The site on the biofilm protein TabA posed a problem of mixed chemistry. Aliphatic and aromatic side chains lay beside acidic residues and exposed backbone, so a binder had to cover greasy surface without stranding polar groups that would otherwise bond to water.

Target sequence: MITDTLDRLGAYYCLGGSLGRALEFLASRPLDALPEGRTDIDGDDAFLLVQSRETRPSSEEPFETHRKYADIHITLEGEEWMGYAPEADLEPLSGYSSEKDCRTYSGDGVFFRGGPDRFFLFFPWDGHKGCISMGAGGRVRKIVVKAALEGR

Starting design, a 65-residue minibinder: RPDFDEEAAIRILRHVMHQHFGVVLSPEAAREQLEAAAEQGPTTLSEILAAIFRRAEEEDRRRRQ

This is the structural model for those sequences.
């Protein structure tokens, strides 16, 4: 997992491929102007979702891993926490779903506060969860980028 | 024939290997792993990292048995 300030997105362009293109896209525009829903960066190889969701307690949300997509999370409005754990520290709850590109896990991890000036990059193998409340909870508006790790 | 900033690639690999496996790589060991993985066909750092992680995960699993 990588986390840094948005003004340092350029330090990670070397990742290349769809992930590199997604990082460049994020750096090239005002993120608050992106419309709700899906924006294509490079078709299904790289796209983002602008979402509004209610936060939930960590005990109510499983950790996830993926196989196809790396994730980039950016909190635009509201407050959320994002959890991280190595997959080896977690216990599987499900098999892998190719339809969802997802496997779920129980366990504990390290939590980070989201914010409008910071990004969180989860590789497919990173156990993670988002939209976590540490207090009263509430509504969050956020970007989730999906970038295929394999391909051109 | 990966075309990426080698110093940035070494920094990223060392970070993710330490974070995920608790493994401390020297810069030289990280360079060697990047070079070896790149010879197997991957052309981007993202693909190279994926290949290194799959191998490391298999080794870690074998040690736990």
């Amino acid at each position: 997992m990588i986390t840094d300030t948005l003004d340092r997105l350029g330090a990670y362009y070397c990742l290349g491929g769809s992930l590199g293109r997604a990082l460049e896209f994020l750096a090239s525009r005002p993120l608050d102007a992106l419309p709700e829903g899906r924006t294509d960066i490079d078709g299904d190889d790289a796209f983002l979702l602008v979402q509004s969701r209610e936060t939930r307690p960590s005990s109510e949300e499983p950790f996830e891993t993926h196989r196809k997509y790396a994730d980039i999370h950016i909190t635009l409005e509201g407050e959320e926490w994002m959890g991280y754990a190595p997959e080896a520290d977690l216990e599987p709850l499900s098999g892998y779903s190719s339809e969802k590109d997802c496997r779920t896990y129980s366990g504990d991890g390290v939590f980070f506060r989201g914010g409008p000036d910071r990004f969180f990059l989860f590789f497919p193998w990173d156990g993670h969860k988002g939209c976590i409340s540490m207090g009263a909870g509430g509504r969050v508006r956020k970007i989730v980028v999906k970038a295929a790790l394999e391909g051109r | 024939r990966p075309d990426f900033d080698e110093e940035a690639a070494i920094r990223i690999l060392r970070h993710v290997m330490h974070q995920h496996f608790g493994v401390v790589l020297s810069p030289e060991a990280a360079r060697e792993q990047l070079e070896a993985a790149a010879e197997q066909g991957p052309t981007t750092l993202s693909e190279i990292l994926a290949a290194i992680f799959r191998r490391a995960e298999e080794e870690d699993r074998r040690r736990r048995q």

The binder faced the site mainly with its first and third helices. Each candidate was made from the best design so far and compared with it. All structures and binding effects described here were computed, and none was measured.

## Candidate 1: S46W and F53G

Both changes fell in helix 3, where S46 had hydrogen-bonded to the backbone of target L15 and touched L149, and F53 had rested on target W125. Computed binding went down sharply, and the pair was dropped. W46 kept the backbone-to-backbone bond and reached target L19, A70, F123, P124, W125 and L149, while G53 made no lasting contact. The tryptophan may have crowded the interface, or glycine may have removed useful packing and loosened the helix.

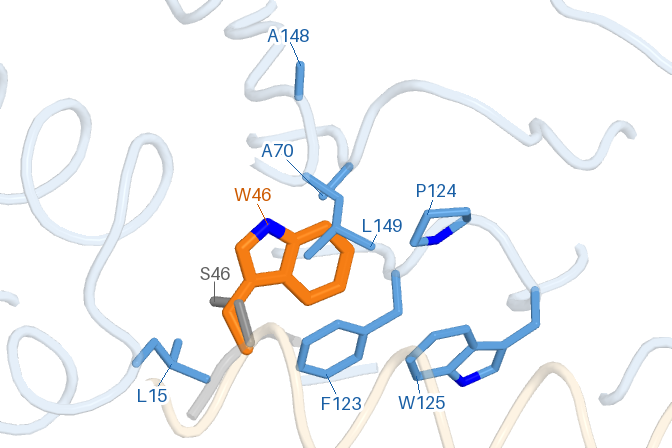
S46W near target L15, F123, W125 and L149, with the old side chain gray, the new one orange and target residues blue. Here and below, any dashes link polar atoms that lie close in one sampled model; the discussion ignores those that don't recur across predictions.

## Candidate 2: Q19R

Q19, in helix 1, had hydrogen-bonded to the backbone of target M1 and packed against M1 and Y84. With arginine there, the modelled interaction got much weaker, and the change was discarded. R19 found no stable partner, and helix 3 lost contacts with target F123 and L149. The compact, neutral amide probably fitted where a longer, charged group could not.

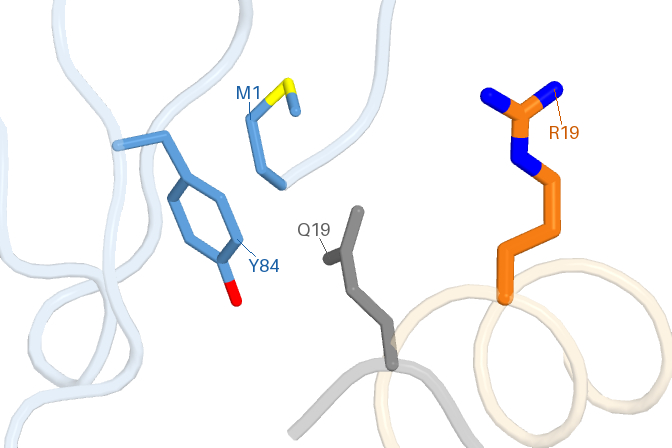
Q19R beside target M1 and Y84.

## Candidate 3: H15R and T44S

H15, in helix 1, had also bonded to the backbone of target M1, and T44, in the loop before helix 3, had touched target G16. The pair was predicted to be very harmful and was not kept. S44 still met G16, but R15 only grazed target M1, I2 and T3. The lost hydrogen bond was the likelier cause, although neither change was tried alone.

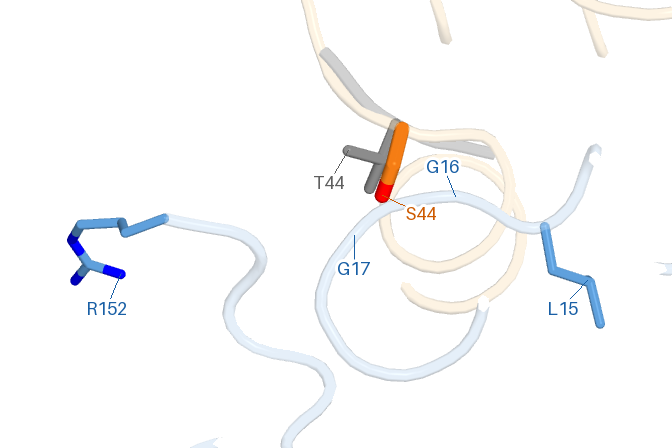
T44S near target L15, G16 and G17.

## Candidate 4: F53Y

This change added a hydroxyl to the helix 3 ring that lay on target W125. Computed binding held about level, so phenylalanine stayed. Y53 retained the packing and hydrogen-bonded to target E87, a bond that may only have repaid the cost of taking both groups out of water.

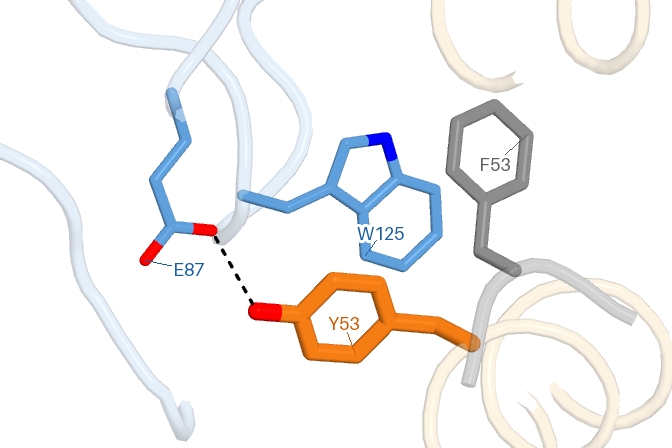
F53Y with target E87 and W125.

## Candidate 5: D5G and L45A

D5, in the binder's opening loop, had just brushed target C14, whereas L45, in helix 3, had packed against target C14 and L15. The modelled interaction got far weaker, and both changes were rejected. The binder could not be placed with confidence, so its new contacts were unknown. Losing leucine's hydrophobic bulk was a plausible cause, but a looser loop could have contributed.

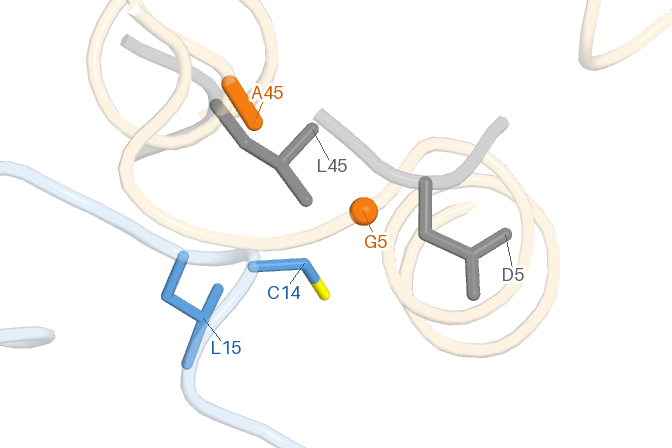
L45A and D5G laid onto the earlier design's pose, with target C14 and L15.

## Candidate 6: H20R and A50V

H20, in helix 1, had lain against target P86 and W125, and A50, in helix 3, against W125. Computed binding went up, and this became the best design so far. R20 formed a salt bridge with target E87 while still touching W125, and V50 packed on target L149. Binder V16 and L49 also met W125, and binder E57 no longer sat near the like-charged E87. Better charge pairing or fuller hydrophobic packing could have explained the gain, and neither change could be credited alone.

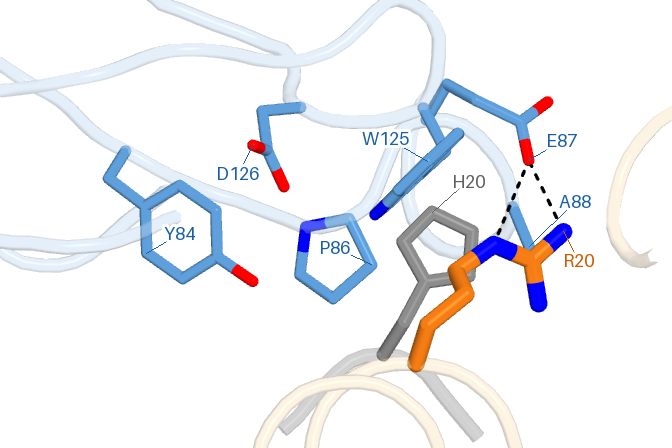
H20R near target P86, E87 and W125.

## Candidate 7: F53H

In the design now carrying R20 and V50, F53 had touched target E87 and W125. Histidine was predicted to be harmless but brought no gain and was not adopted. H53 still packed on W125, which was apparently enough here, even though the salt bridge from binder R20 to E87 disappeared.

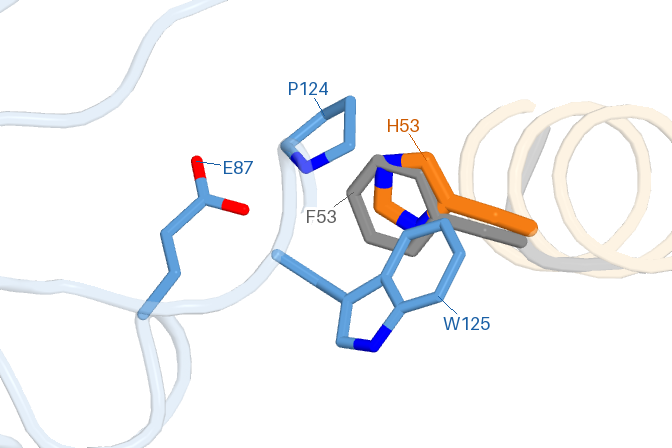
F53H near target E87, P124 and W125.

## Candidate 8: R20Q and F53V

R20 had paired with target E87, F53 had packed against it, and both had touched target W125. Replacing them left the modelled interaction about as strong, and the best design so far stood. Q20 lay on target P86 and W125, while V53 and binder V50 also met W125. This suggested that neither the salt bridge nor an aromatic ring at 53 was essential in this setting.

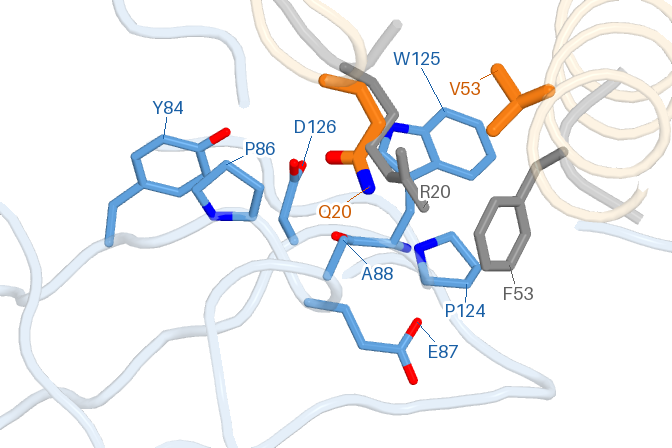
R20Q and F53V around target P86, E87 and W125.

## Candidate 9: Q40E

Q40, in helix 2, had made no lasting contact with the target. Computed binding hardly moved, and the change was set aside. E40 was equally unengaged, so its charge probably faced solvent.

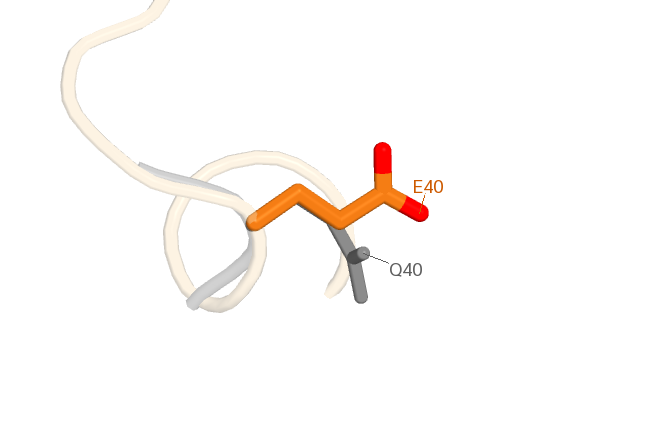
Q40E, with no target residue close enough to draw.

## Candidate 10: E57Q

In the model of the best design so far, E57 of helix 3 had formed a salt bridge with target R67. Removing the charge was predicted to be harmless, though not helpful, and glutamate stayed. Q57 had no regular partner, but binder R54 also ceased to sit near R67. A lost attraction and a relieved repulsion may have cancelled.

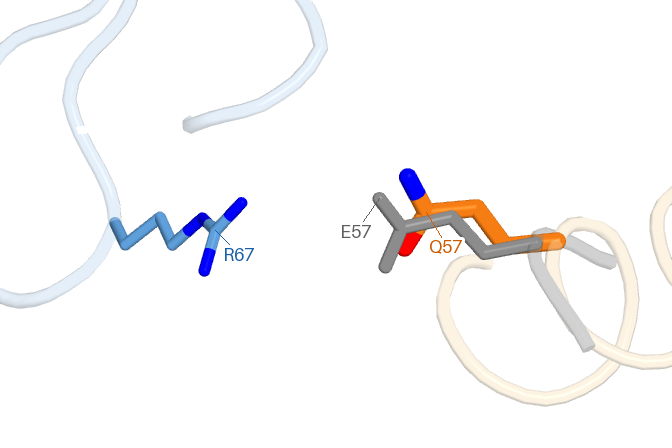
E57Q near target R67.

## Candidate 11: V16L

V16, in helix 1, had packed against target W125. With leucine, the modelled interaction got stronger, making this the best design so far. L16 reached target M1 and F123, while binder A8 gained contact with target C14 and binder E57 with W125. Binder R20 shifted onto target P86 and gave up its salt bridge. The longer side chain probably filled the hydrophobic space better, and leucine also suits a helix better than valine does.

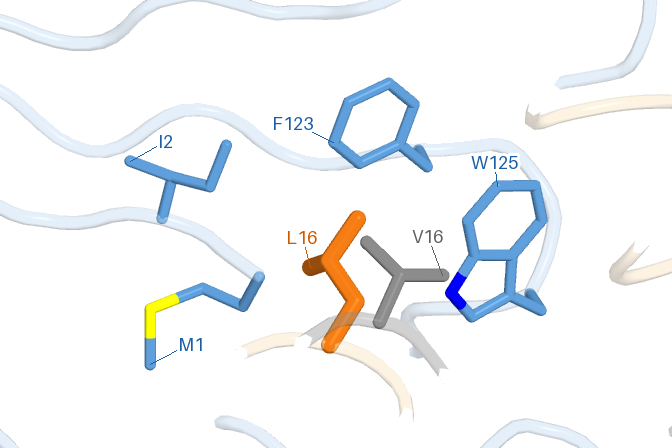
V16L among target M1, I2, F123 and W125.

## Candidate 12: E47Q

E47, in helix 3, had only skimmed target L149, E150 and G151. Computed binding was essentially unchanged, and the change was not retained. Q47 hydrogen-bonded to the backbone of G151, but such a bond at the rim probably gained little over one to water.

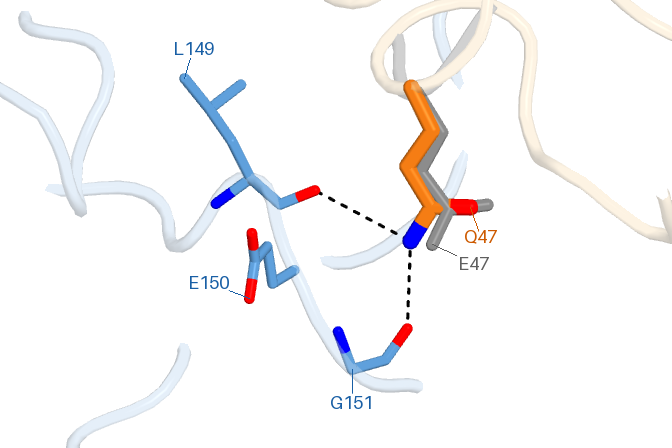
E47Q beside target L149, E150 and G151.

## Candidate 13: F53H

This change was made again, now alongside L16, with F53 resting on target W125. It was predicted to be harmful, and phenylalanine remained. H53 still touched W125, but binder L16 lost target M1, binder V50 moved from target L149 to W125, and binder E57 lost W125. Since histidine had been tolerated alongside V16, the packing around L16 may have depended more on the larger, less polar ring.

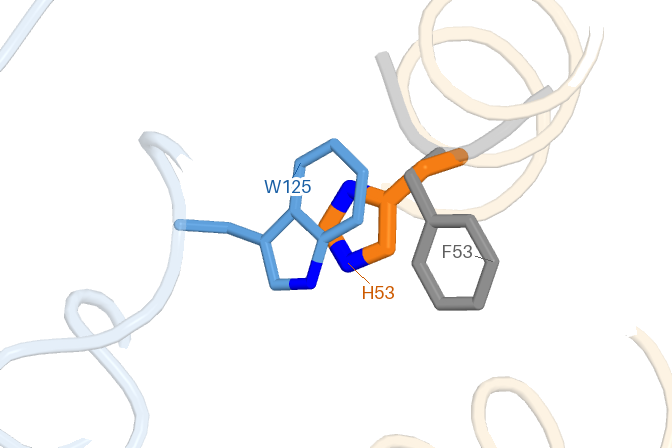
F53H against target W125.

## Candidate 14: R1S and S46A

R1, at the binder's N-terminus, had no regular target partner, while S46 had bonded to the backbone of target L15 through both its backbone and its hydroxyl. The modelled interaction stayed much the same, and neither change was kept. S1 remained free and A46 preserved the backbone-to-backbone bond, suggesting that the hydroxyl was dispensable.

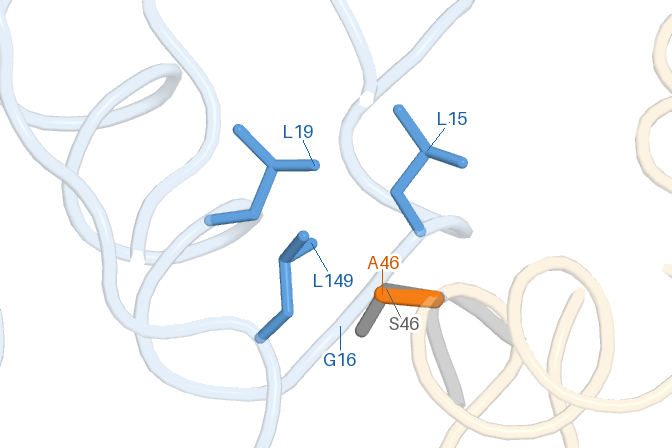
S46A near target L15, G16, L19 and L149.

## Candidate 15: V23R

V23, in the loop after helix 1, had not engaged the target. Arginine was predicted to be harmless, with no benefit to carry forward. R23 found no partner either, presumably because it lay outside the interface.

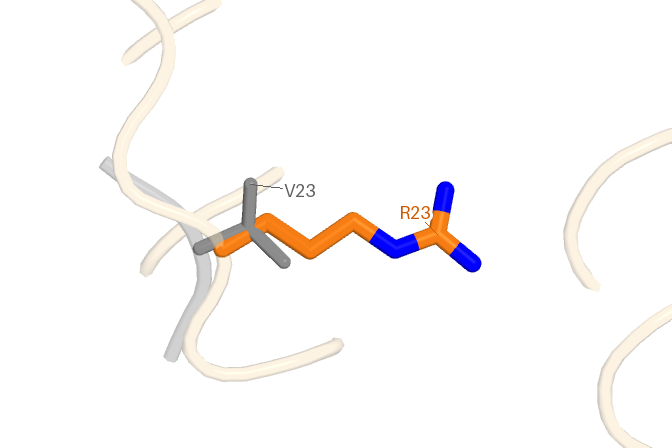
V23R, with no target residue within drawing range.

## Candidate 16: S46A

Here the helix 3 serine that bonded to target L15 was changed alone. Computed binding stayed level, and serine was retained. A46 kept the backbone-to-backbone bond, although binder R64 lost its packing on target A88. A small side chain seemed sufficient, with or without a hydroxyl.

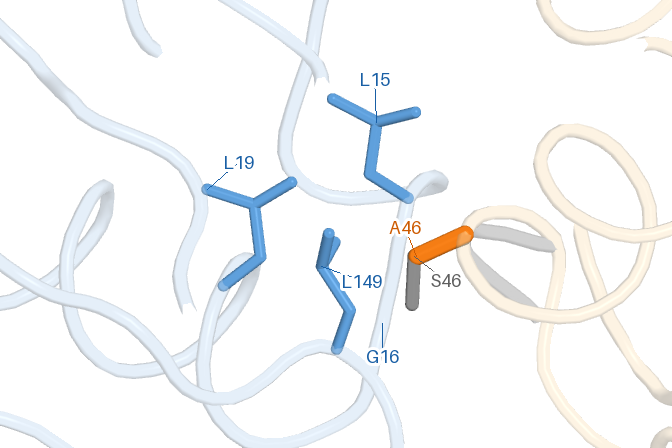
S46A beside target L15, G16, L19 and L149.

## Candidate 17: E47T

E47 had made only glancing contact with target L149, E150 and G151. Threonine made no real difference to the modelled interaction and was not adopted. T47 just brushed L149 and G151, consistent with a tolerant position at the rim.

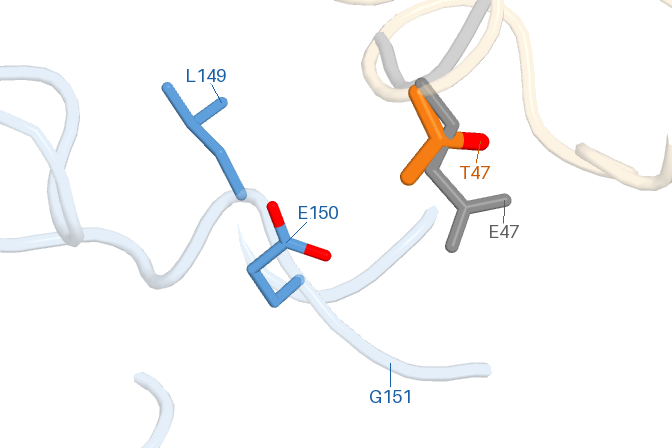
E47T near target L149, E150 and G151.

## The resulting design

The best design overall was candidate 11, which carried V16L, H20R and A50V. Its computed binding was better than that of the start, and its interface was predicted with confidence.

Final sequence: RPDFDEEAAIRILRHLMHQRFGVVLSPEAAREQLEAAAEQGPTTLSEILVAIFRRAEEEDRRRRQ

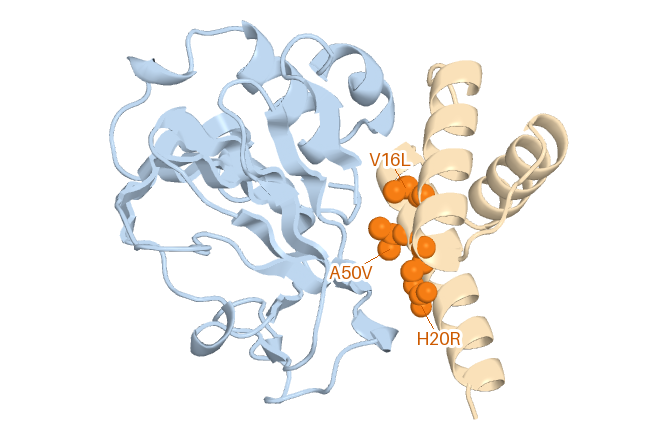
The whole final complex, with the target pale blue, the binder pale orange and side chains that differ from the start as orange spheres.

## What the predictions favored

The predictions favored hydrophobic side chains across the center of the site. Leucine at binder position 16, against target M1 and F123, gave the only gain traced to a single change. Binder I12 covered target Y12 and L15, L45 covered C14 and L15, and V50 met L149. Phenylalanine at 53, on target W125, was the safest choice once L16 was present.

The favored polar contacts were to target backbone: binder H15 and Q19 to M1, and the main chain of a small residue at 46, serine or alanine, to L15. Charge pairing seemed to matter less. R20 ended up packing on target P86 without its salt bridge, and the bridge from binder R64 to target D89 was never tested directly. Binder positions 1, 23, 40, 47 and 57 tolerated the changes tried.

The models argued against arginine at 19 and against histidine at 53 alongside L16. On the less certain evidence of paired changes, they also disfavored arginine at 15, alanine at 45, and tryptophan at 46 combined with glycine at 53.